Edits to a minibinder against a bacterial TIR domain-containing protein

The target is a TIR domain-containing protein from bacteria.

Target sequence: MSSNEMKNVFISHFGKDDDSVQSLKKMLKSNGCILRNSSIDSTKPNDAKNPKYIEGLLRNGIRWAGSTVVLIGPETHKRKWVDWEIEQANKHGKPIIGVFIQGAKDSDIPENFQKYGDALVGWNSGKIIDAINGNCNDFVSTDGKPWKSKYSIERSTC

Starting binder sequence: NDEELKAALDFIAALQENMENFSEEELESIMPYLRAIELLEDALEAAEEAGEEEGASFEGLSVKEIKQLMKNIVKALKALMKEIKKEEKKAQ

Computed backbone of the complex, before any changes:
């Protein structure tokens, strides 16, 4: 049996933060967790010019994955795509895990993460893996203190 | 064949290195394509690690179909960027 555990995860991020995506994969792999950000379920002719087809590919990826990880960096909250991906993850009942990356502030947390997020952690392999596995529902701010969304009275799990 | 895919992925890498040069509107237009390529790259990598051959399916698509879709998406992205540059010149 492999010592590595494979997790099907959809990683929502701003493309400028690609180095952070690769660093996350390496960190988790070093701790026995291999992330797969993949799911394609289409047998129809490819129509890549159609924005709805592209949207469908992303939706299928979110639906196929066991959870959605949101990398929260300085520009993440500004991206409509991140909020859309979070909304899709919520719609499909997928756990939504926020992970702060370098330079992030609490103000960078996306609006739909504040509504629908299930865990918010820093750059810590154990916490991230636990959250992906559904074993951590902590919400921690960038300074390490408990974080409370502006919607917390509606979604408290404590 | 694989040379076309490599060229497509080289285009994506170059685009990503220059993302700071795009306006917010341009970023919103191109990001879905970049995200789709990322998803397909992960699917292709997983299929290759599992020993899948070109004609074998991985999660409903063959390796060949994944590669072709990636090439088609890059082609569409190139066309989109050409249109964006054309509209910017007309606005001057």
């Amino acid at each position: 049996m492999s010592s590595n555990e494979m997790k099907n995860v959809f990683i929502s991020h701003f493309g400028k933060d690609d180095d952070s995506v690769q660093s996350l994969k390496k960190m988790l792999k070093s701790n026995g967790c291999i992330l797969r950000n993949s799911s394609i379920d289409s047998t129809k002719p490819n129509d890549a010019k159609n924005p709805k087809y592209i949207e469908g590919l992303l939706r299928n990826g979110i639906r196929w994955a066991g959870s959605t990880v949101v990398l929260i960096g300085p520009e993440t909250h500004k991206r409509k795509w991140v909020d859309w991906e979070i909304e899709q993850a919520n719609k499909h009942g997928k756990p939504i895990i926020g992970v702060f990356i370098q330079g992030a502030k609490d103000s960078d947390i996306p609006e739909n993460f504040q509504k629908y997020g299930d865990a918010l952690v820093g750059w810590n392999s154990g916490k991230i893996i636990d959250a992906i596995n559904g074993n951590c529902n902590d919400f921690v701010s960038t300074d390490g203190k408990p974080w409370k969304s502006k919607y917390s009275i509606e979604r408290s799990t404590c | 064949n694989d040379e076309e895919l490599k060229a497509a992925l080289d285009f994506i890498a170059a685009l990503q290195e220059n993302m700071e040069n795009f306006s917010e509107e341009e970023l919103e237009s191109i990001m879905p394509y970049l995200r789709a390529i990322e998803l397909l790259e992960d699917a292709l990598e997983a299929a290759e690690e599992a020993g899948e051959e070109e004609g074998a399916s991985f999660e409903g698509l063959s390796v060949k179909e994944i590669k072709q879709l990636m090439k088609n998406i890059v082609k569409a992205l190139k066309a989109l960027m050409k249109e964006i540059k054309k509209e910017e010149k007309k606005a001057q």

All structures and changes in binding described here come from prediction, not from measurement.

The first mutant carries I73W, in the binder's third helix, where isoleucine rests against target I54. It is predicted to bind more weakly than the starting design. No reliable binding arrangement emerges, so its contacts are unknown, but the bulky indole may not fit a space suited to a smaller aliphatic side chain.

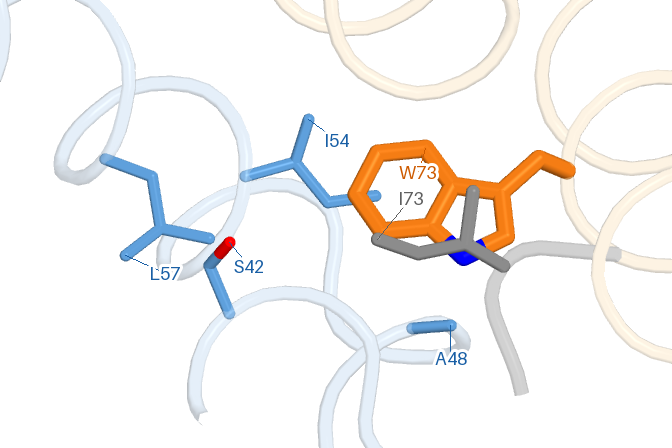
I73W near target A48, I54 and L57, with the old side chain gray, the new one orange and target residues blue, as in all close-ups. These views use one predicted model apiece and draw its polar contacts as dashes; the text follows the consensus of the predictions, so the two can differ.

R35V alters the binder's second helix. The arginine lies against target F10 and L58, hydrogen-bonds to H13 and the I11 backbone, and forms a salt bridge with E85. The edit is predicted to diminish binding. The mutant cannot be placed with confidence; valine presumably lacks both the reach and the polar groups to serve this site.

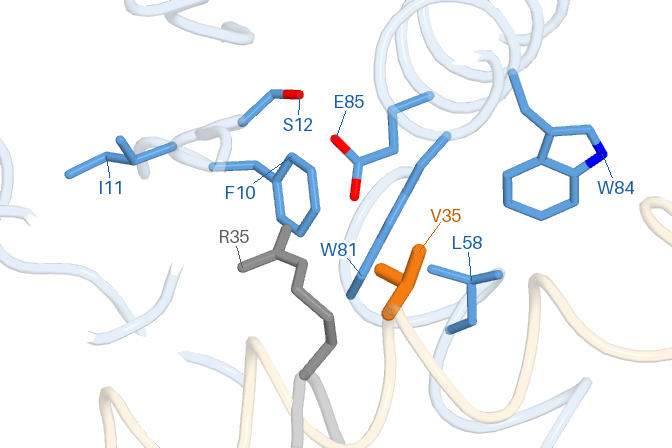
R35V with target F10, I11, L58 and E85.

L27A and P32T together replace second-helix residues that touch target F14 and W81, respectively. This mutant scores below the running best, which is still the starting design. Its placement is uncertain. Less nonpolar contact with the target's aromatic rings is a plausible cause, though the two edits cannot be separated.

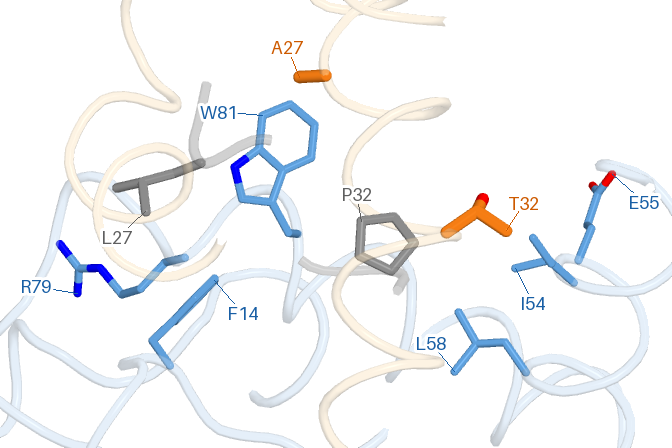
L27A and P32T with target F14, R79 and W81.

D42E and A43I change neighbors in the second helix. Binder D42 pairs with target K25 and both touches and hydrogen-bonds to N37, while binder A43 only grazes target S38. The mutant is expected to be a weaker binder. The model settles on no clear complex. Both side chains grow, so crowding is possible, but neither edit can be singled out.

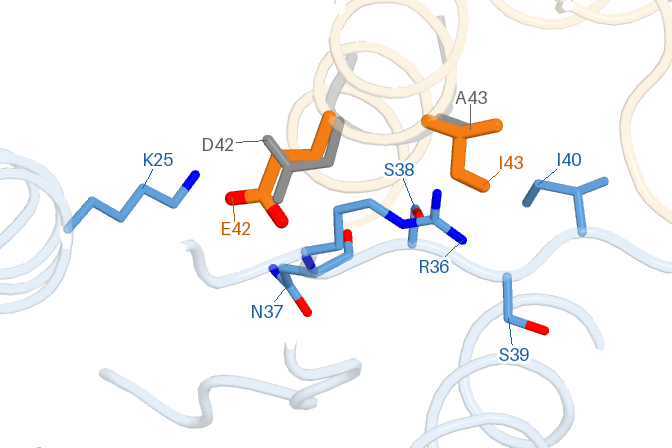
D42E and A43I, laid onto the earlier design's pose, with target K25, N37 and S38.

The next mutant combines R35M, at the arginine that links target H13 and E85, with L69E, at a third-helix leucine lying against target Y53. It is predicted to bind more weakly. No dependable structure results. Methionine retains length but cannot form the salt bridge, and glutamate puts a charge where a nonpolar group met an aromatic ring; either could be costly.

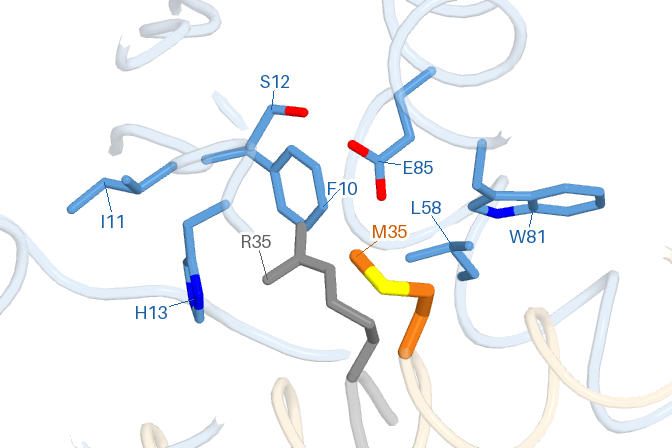
R35M with target F10, H13, L58 and E85.

R35Q is paired with D42E, altering the binder residues that form salt bridges with target E85 and K25. The mutant scores about level with the running best and is not carried forward. Binder Q35 retains the hydrogen bond to the target I11 backbone and touches L58 and E85, while binder E42 keeps the K25 bridge and meets target L35 in place of N37. Elsewhere, binder F58 reaches target R36, and binder E28 loses its backbone hydrogen bond to target W81. Gains and losses may offset each other. D42E is evidently tolerated in this combination, which casts some suspicion on A43I in the earlier pair.

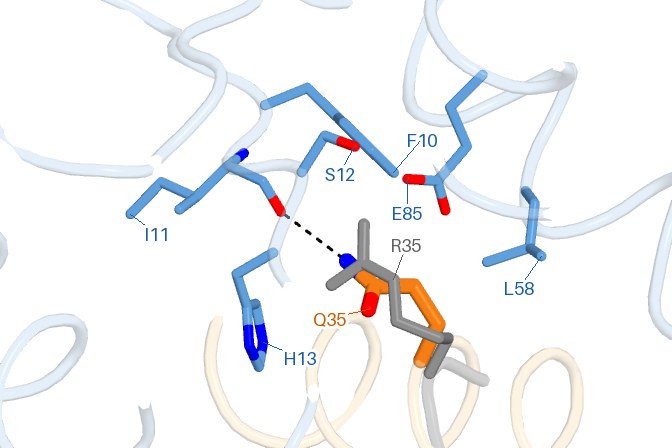
R35Q with target I11, H13, L58 and E85.

L39I swaps a second-helix leucine that contacts target N37 and I40 for its isomer. The edit is predicted to diminish binding. The resulting complex is too uncertain to read. Since size and hydrophobicity hardly change, shape may matter: isoleucine branches closer to the backbone and is somewhat less favorable in a helix.

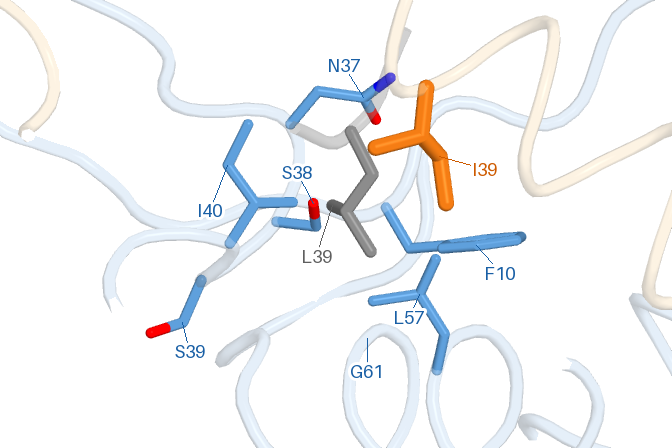
L39I with target F10, N37 and I40.

R35H and D42A again replace the binder's partners for target E85 and K25. This mutant scores below the running best. It has no trustworthy binding mode. Histidine is shorter than arginine and mostly neutral, and alanine has no charge, so both salt bridges are probably forfeited, with unknown shares in the result.

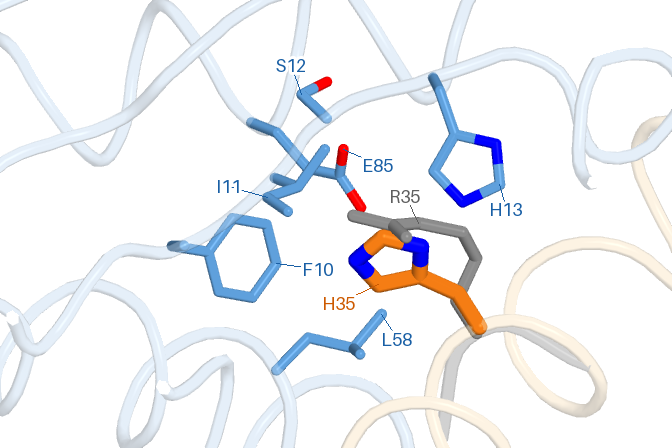
R35H, laid onto the earlier design's pose, with target F10, H13 and E85.

L61Q lies in the loop between the binder's second and third helices, where leucine touches target I40. The edit is predicted to boost binding greatly, and this mutant becomes the running best. Glutamine preserves the contact with I40 and adds a hydrogen bond to its backbone, which likely suits a target loop offering both a nonpolar side chain and free peptide groups. Other adjustments may contribute: binder R35 trades its bond with the target I11 backbone for one with the H13 backbone, and binder Q68 meets target P45. Binder E28 loses its backbone bond to target W81, and binder A76 leaves target A48.

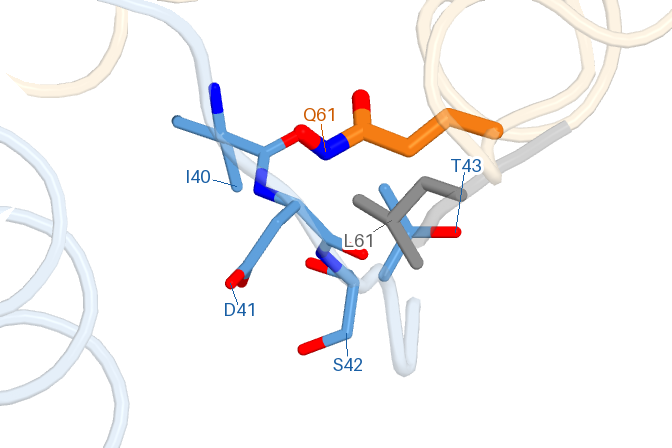
L61Q with target I40, D41, S42 and T43.

With Q61 in place, E24M changes a second-helix glutamate that lay near target E75 and R79 in the starting design but now has no persistent partner. The mutant is expected to be a much weaker binder. Methionine finds no lasting contact either. Binder L39 parts from target N37, and binder E38 moves away from the like charge of target D18, but these changes do not explain so large an effect.

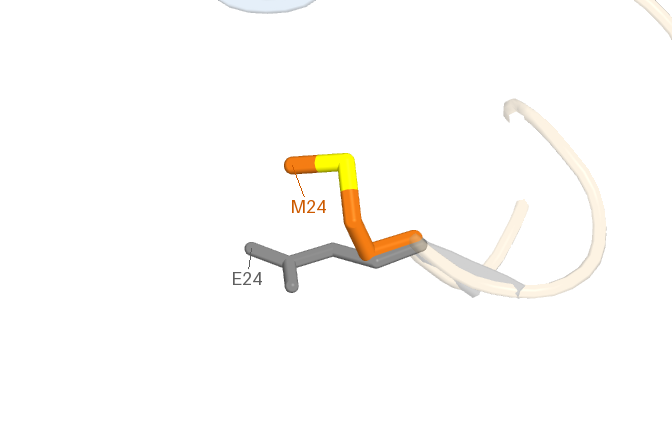
E24M, with the old binder laid onto the new pose and no target residue close enough to be drawn.

E28L and L69I are made together. Binder E28 only brushes target K78, K80 and W81 in the running best, whereas binder L69 sits against target T43, P45 and Y53. The pair is predicted to diminish binding. L28 now lies on W81, and I69 keeps T43 and P45 but loses Y53. The missing aromatic contact, or the removal of an acid beside target lysines, could be responsible.

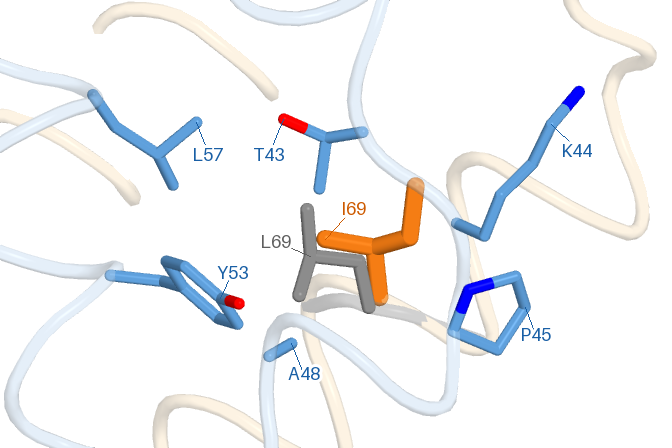
L69I with target T43, P45 and Y53.

Y33E and E38R both fall in the second helix. Binder Y33 touches target I54, and binder E38 hydrogen-bonds to target H13 and N37 while lying near the similarly charged D18. The mutant is predicted to bind far more weakly. No convincing complex is obtained. Arginine could in principle relieve the repulsion from D18, but disrupting the hydrogen bonds or placing a charge beside I54 may outweigh any such benefit.

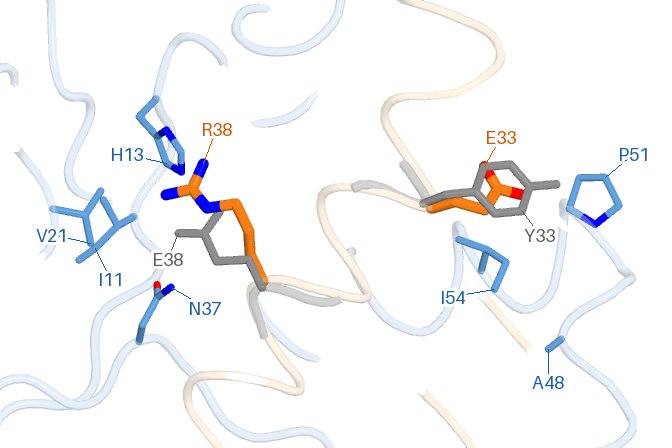
Y33E and E38R, laid onto the earlier design's pose, with target H13, N37 and I54.

Q16D changes a first-helix residue that skims target G15, and the accompanying E59W replaces a binder loop residue that forms a salt bridge with target R36 and a hydrogen bond with S39. This mutant scores far below the running best. Binder D16 makes only glancing contact with target K16, and W59 leans on R36 without either polar interaction. Binder R35 regains the target I11 backbone but leaves F10, and binder L69 leaves target P45. The lost ion pair is a likely cost, although the new acid near target D18 could also contribute.

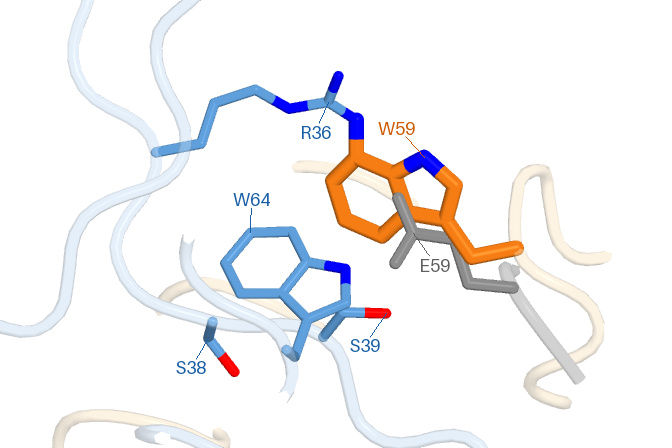
E59W with target R36, S39 and W64.

R35Q now appears alone, on the Q61 background, where the arginine touches target F10 and L58, hydrogen-bonds to H13 and pairs with E85. The edit is predicted to diminish binding sharply. Glutamine contacts F10, L58 and W84 and hydrogen-bonds to E85, but the binder shifts: its M19 moves from target G15 to W81, its P32 leaves W81, and its E38 loses the bond to target H13. Arginine probably helps hold this pose. The earlier neutral result with D42E suggests that the cost of glutamine depends on the surrounding sequence.

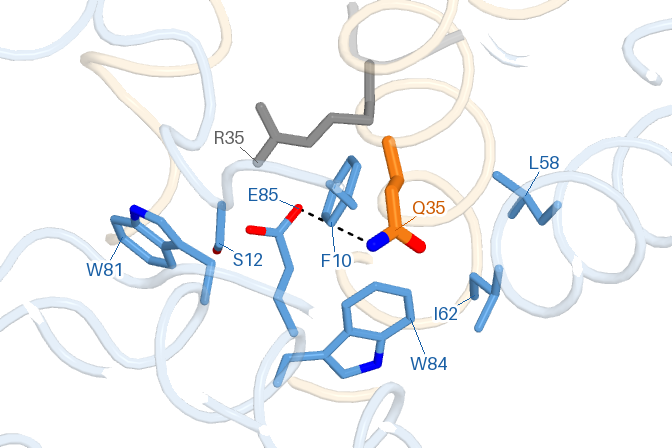
R35Q with target F10, L58, W84 and E85.

E20Y and L39S replace a first-helix glutamate paired with target K16 and a leucine nestled among target F10, N37, S38, I40 and L58. The mutant is expected to be a far weaker binder. Y20 has no stable partner and binder S39 retains only I40. Binder R35 and E38 also loosen their hold on target H13, although binder E49 gains a salt bridge with target K29. Serine probably leaves the leucine's pocket underfilled, but the lost K16 bridge may matter too.

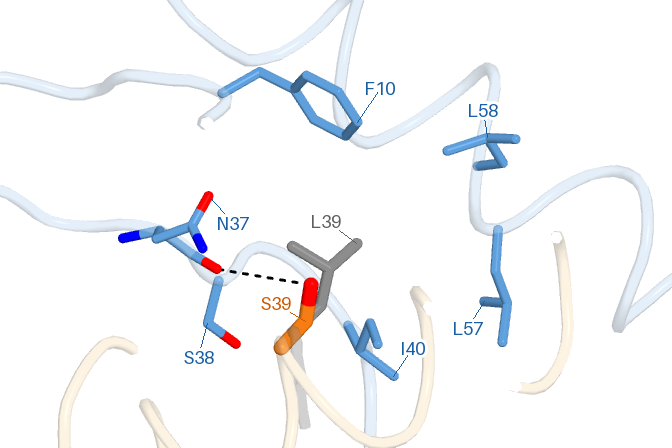
L39S with target F10, N37, I40 and L58.

R35Y and L69M alter the binder's link to target H13 and E85 and its contact with T43, P45 and Y53. The mutant is predicted to bind much more weakly. Y35 lies against target F10, L57 and L58 and hydrogen-bonds to N37, abandoning H13 and E85, while M69 leaves Y53 and spreads over target I40, S42, P45, D47 and A48. The binder again shifts, bringing its first helix against target W81. The new contacts apparently do not compensate for the old, though neither edit is isolated.

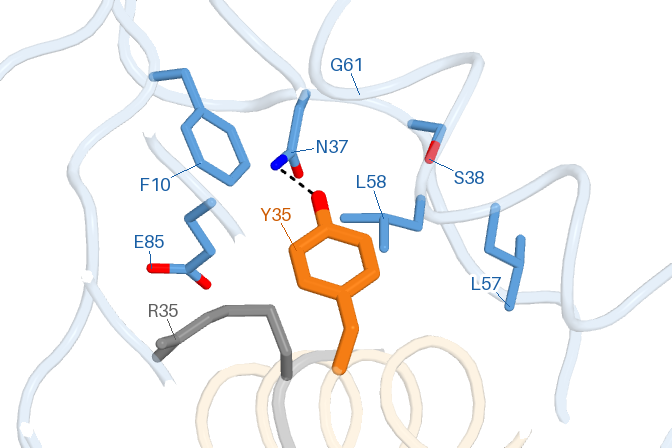
R35Y with target F10, N37, L58 and E85.

Q16R and M31E change the first-helix glutamine that grazes target G15 and a second-helix methionine resting on target W81. The pair is predicted to boost binding, and the mutant becomes the running best. Binder R16 forms a salt bridge with target D18, while E31 lies against target F14 and hydrogen-bonds to the G15 backbone. Binder E28 recovers its salt bridge with target R79 and its backbone bond to W81, although binder R35 and D42 lose hydrogen bonds to the side chains of target H13 and N37. Both new residues seem to complement the target's F14 to D18 segment, and the gain cannot be assigned to either alone.

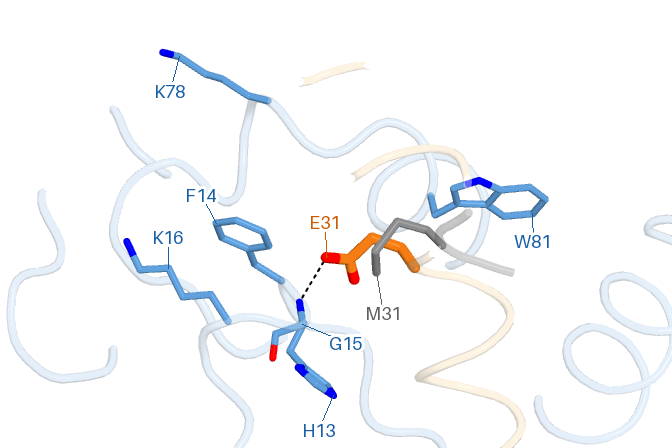
M31E with target F14, G15, K16 and W81.

This last mutant is the best overall. It carries Q16R, M31E and L61Q, has a confidently modelled interface, and is predicted to bind far more tightly than the starting design.

Final binder sequence: NDEELKAALDFIAALRENMENFSEEELESIEPYLRAIELLEDALEAAEEAGEEEGASFEGQSVKEIKQLMKNIVKALKALMKEIKKEEKKAQ

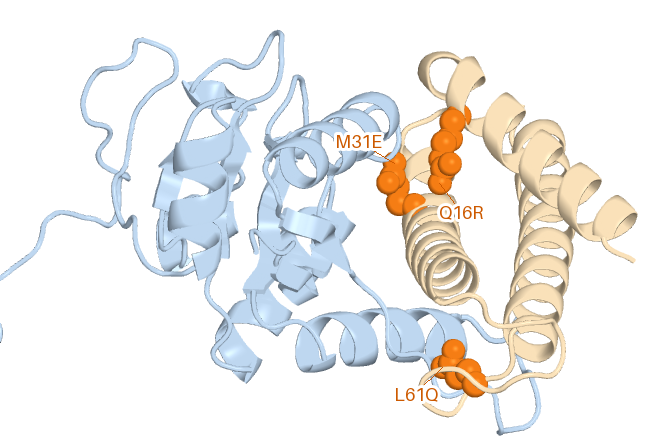
The whole final complex, with the target pale blue, the binder pale orange and side chains that differ from the start as orange spheres.

The predictions favor an interface centered on the binder's second helix, with arginine at position 35 lying along target F10 and L58 and reaching H13 and E85, and leucine beside it at 39. They also favor polar side chains that engage the backbone of target loops: Q61 at target I40, the clearest single gain, and E31 at target G15, supported only together with R16 opposite target D18. On evidence from paired edits, binder acids are worth keeping at 38 for target H13, 42 for K25, 59 for R36 and 28 near R79, as are binder L27, P32, Y33 and L69 against target F14, W81, I54 and Y53, respectively. The predictions disfavor replacing binder R35, putting isoleucine or serine at 39, enlarging I73 to tryptophan, and exchanging E24 for methionine, even where that glutamate appears to have no partner.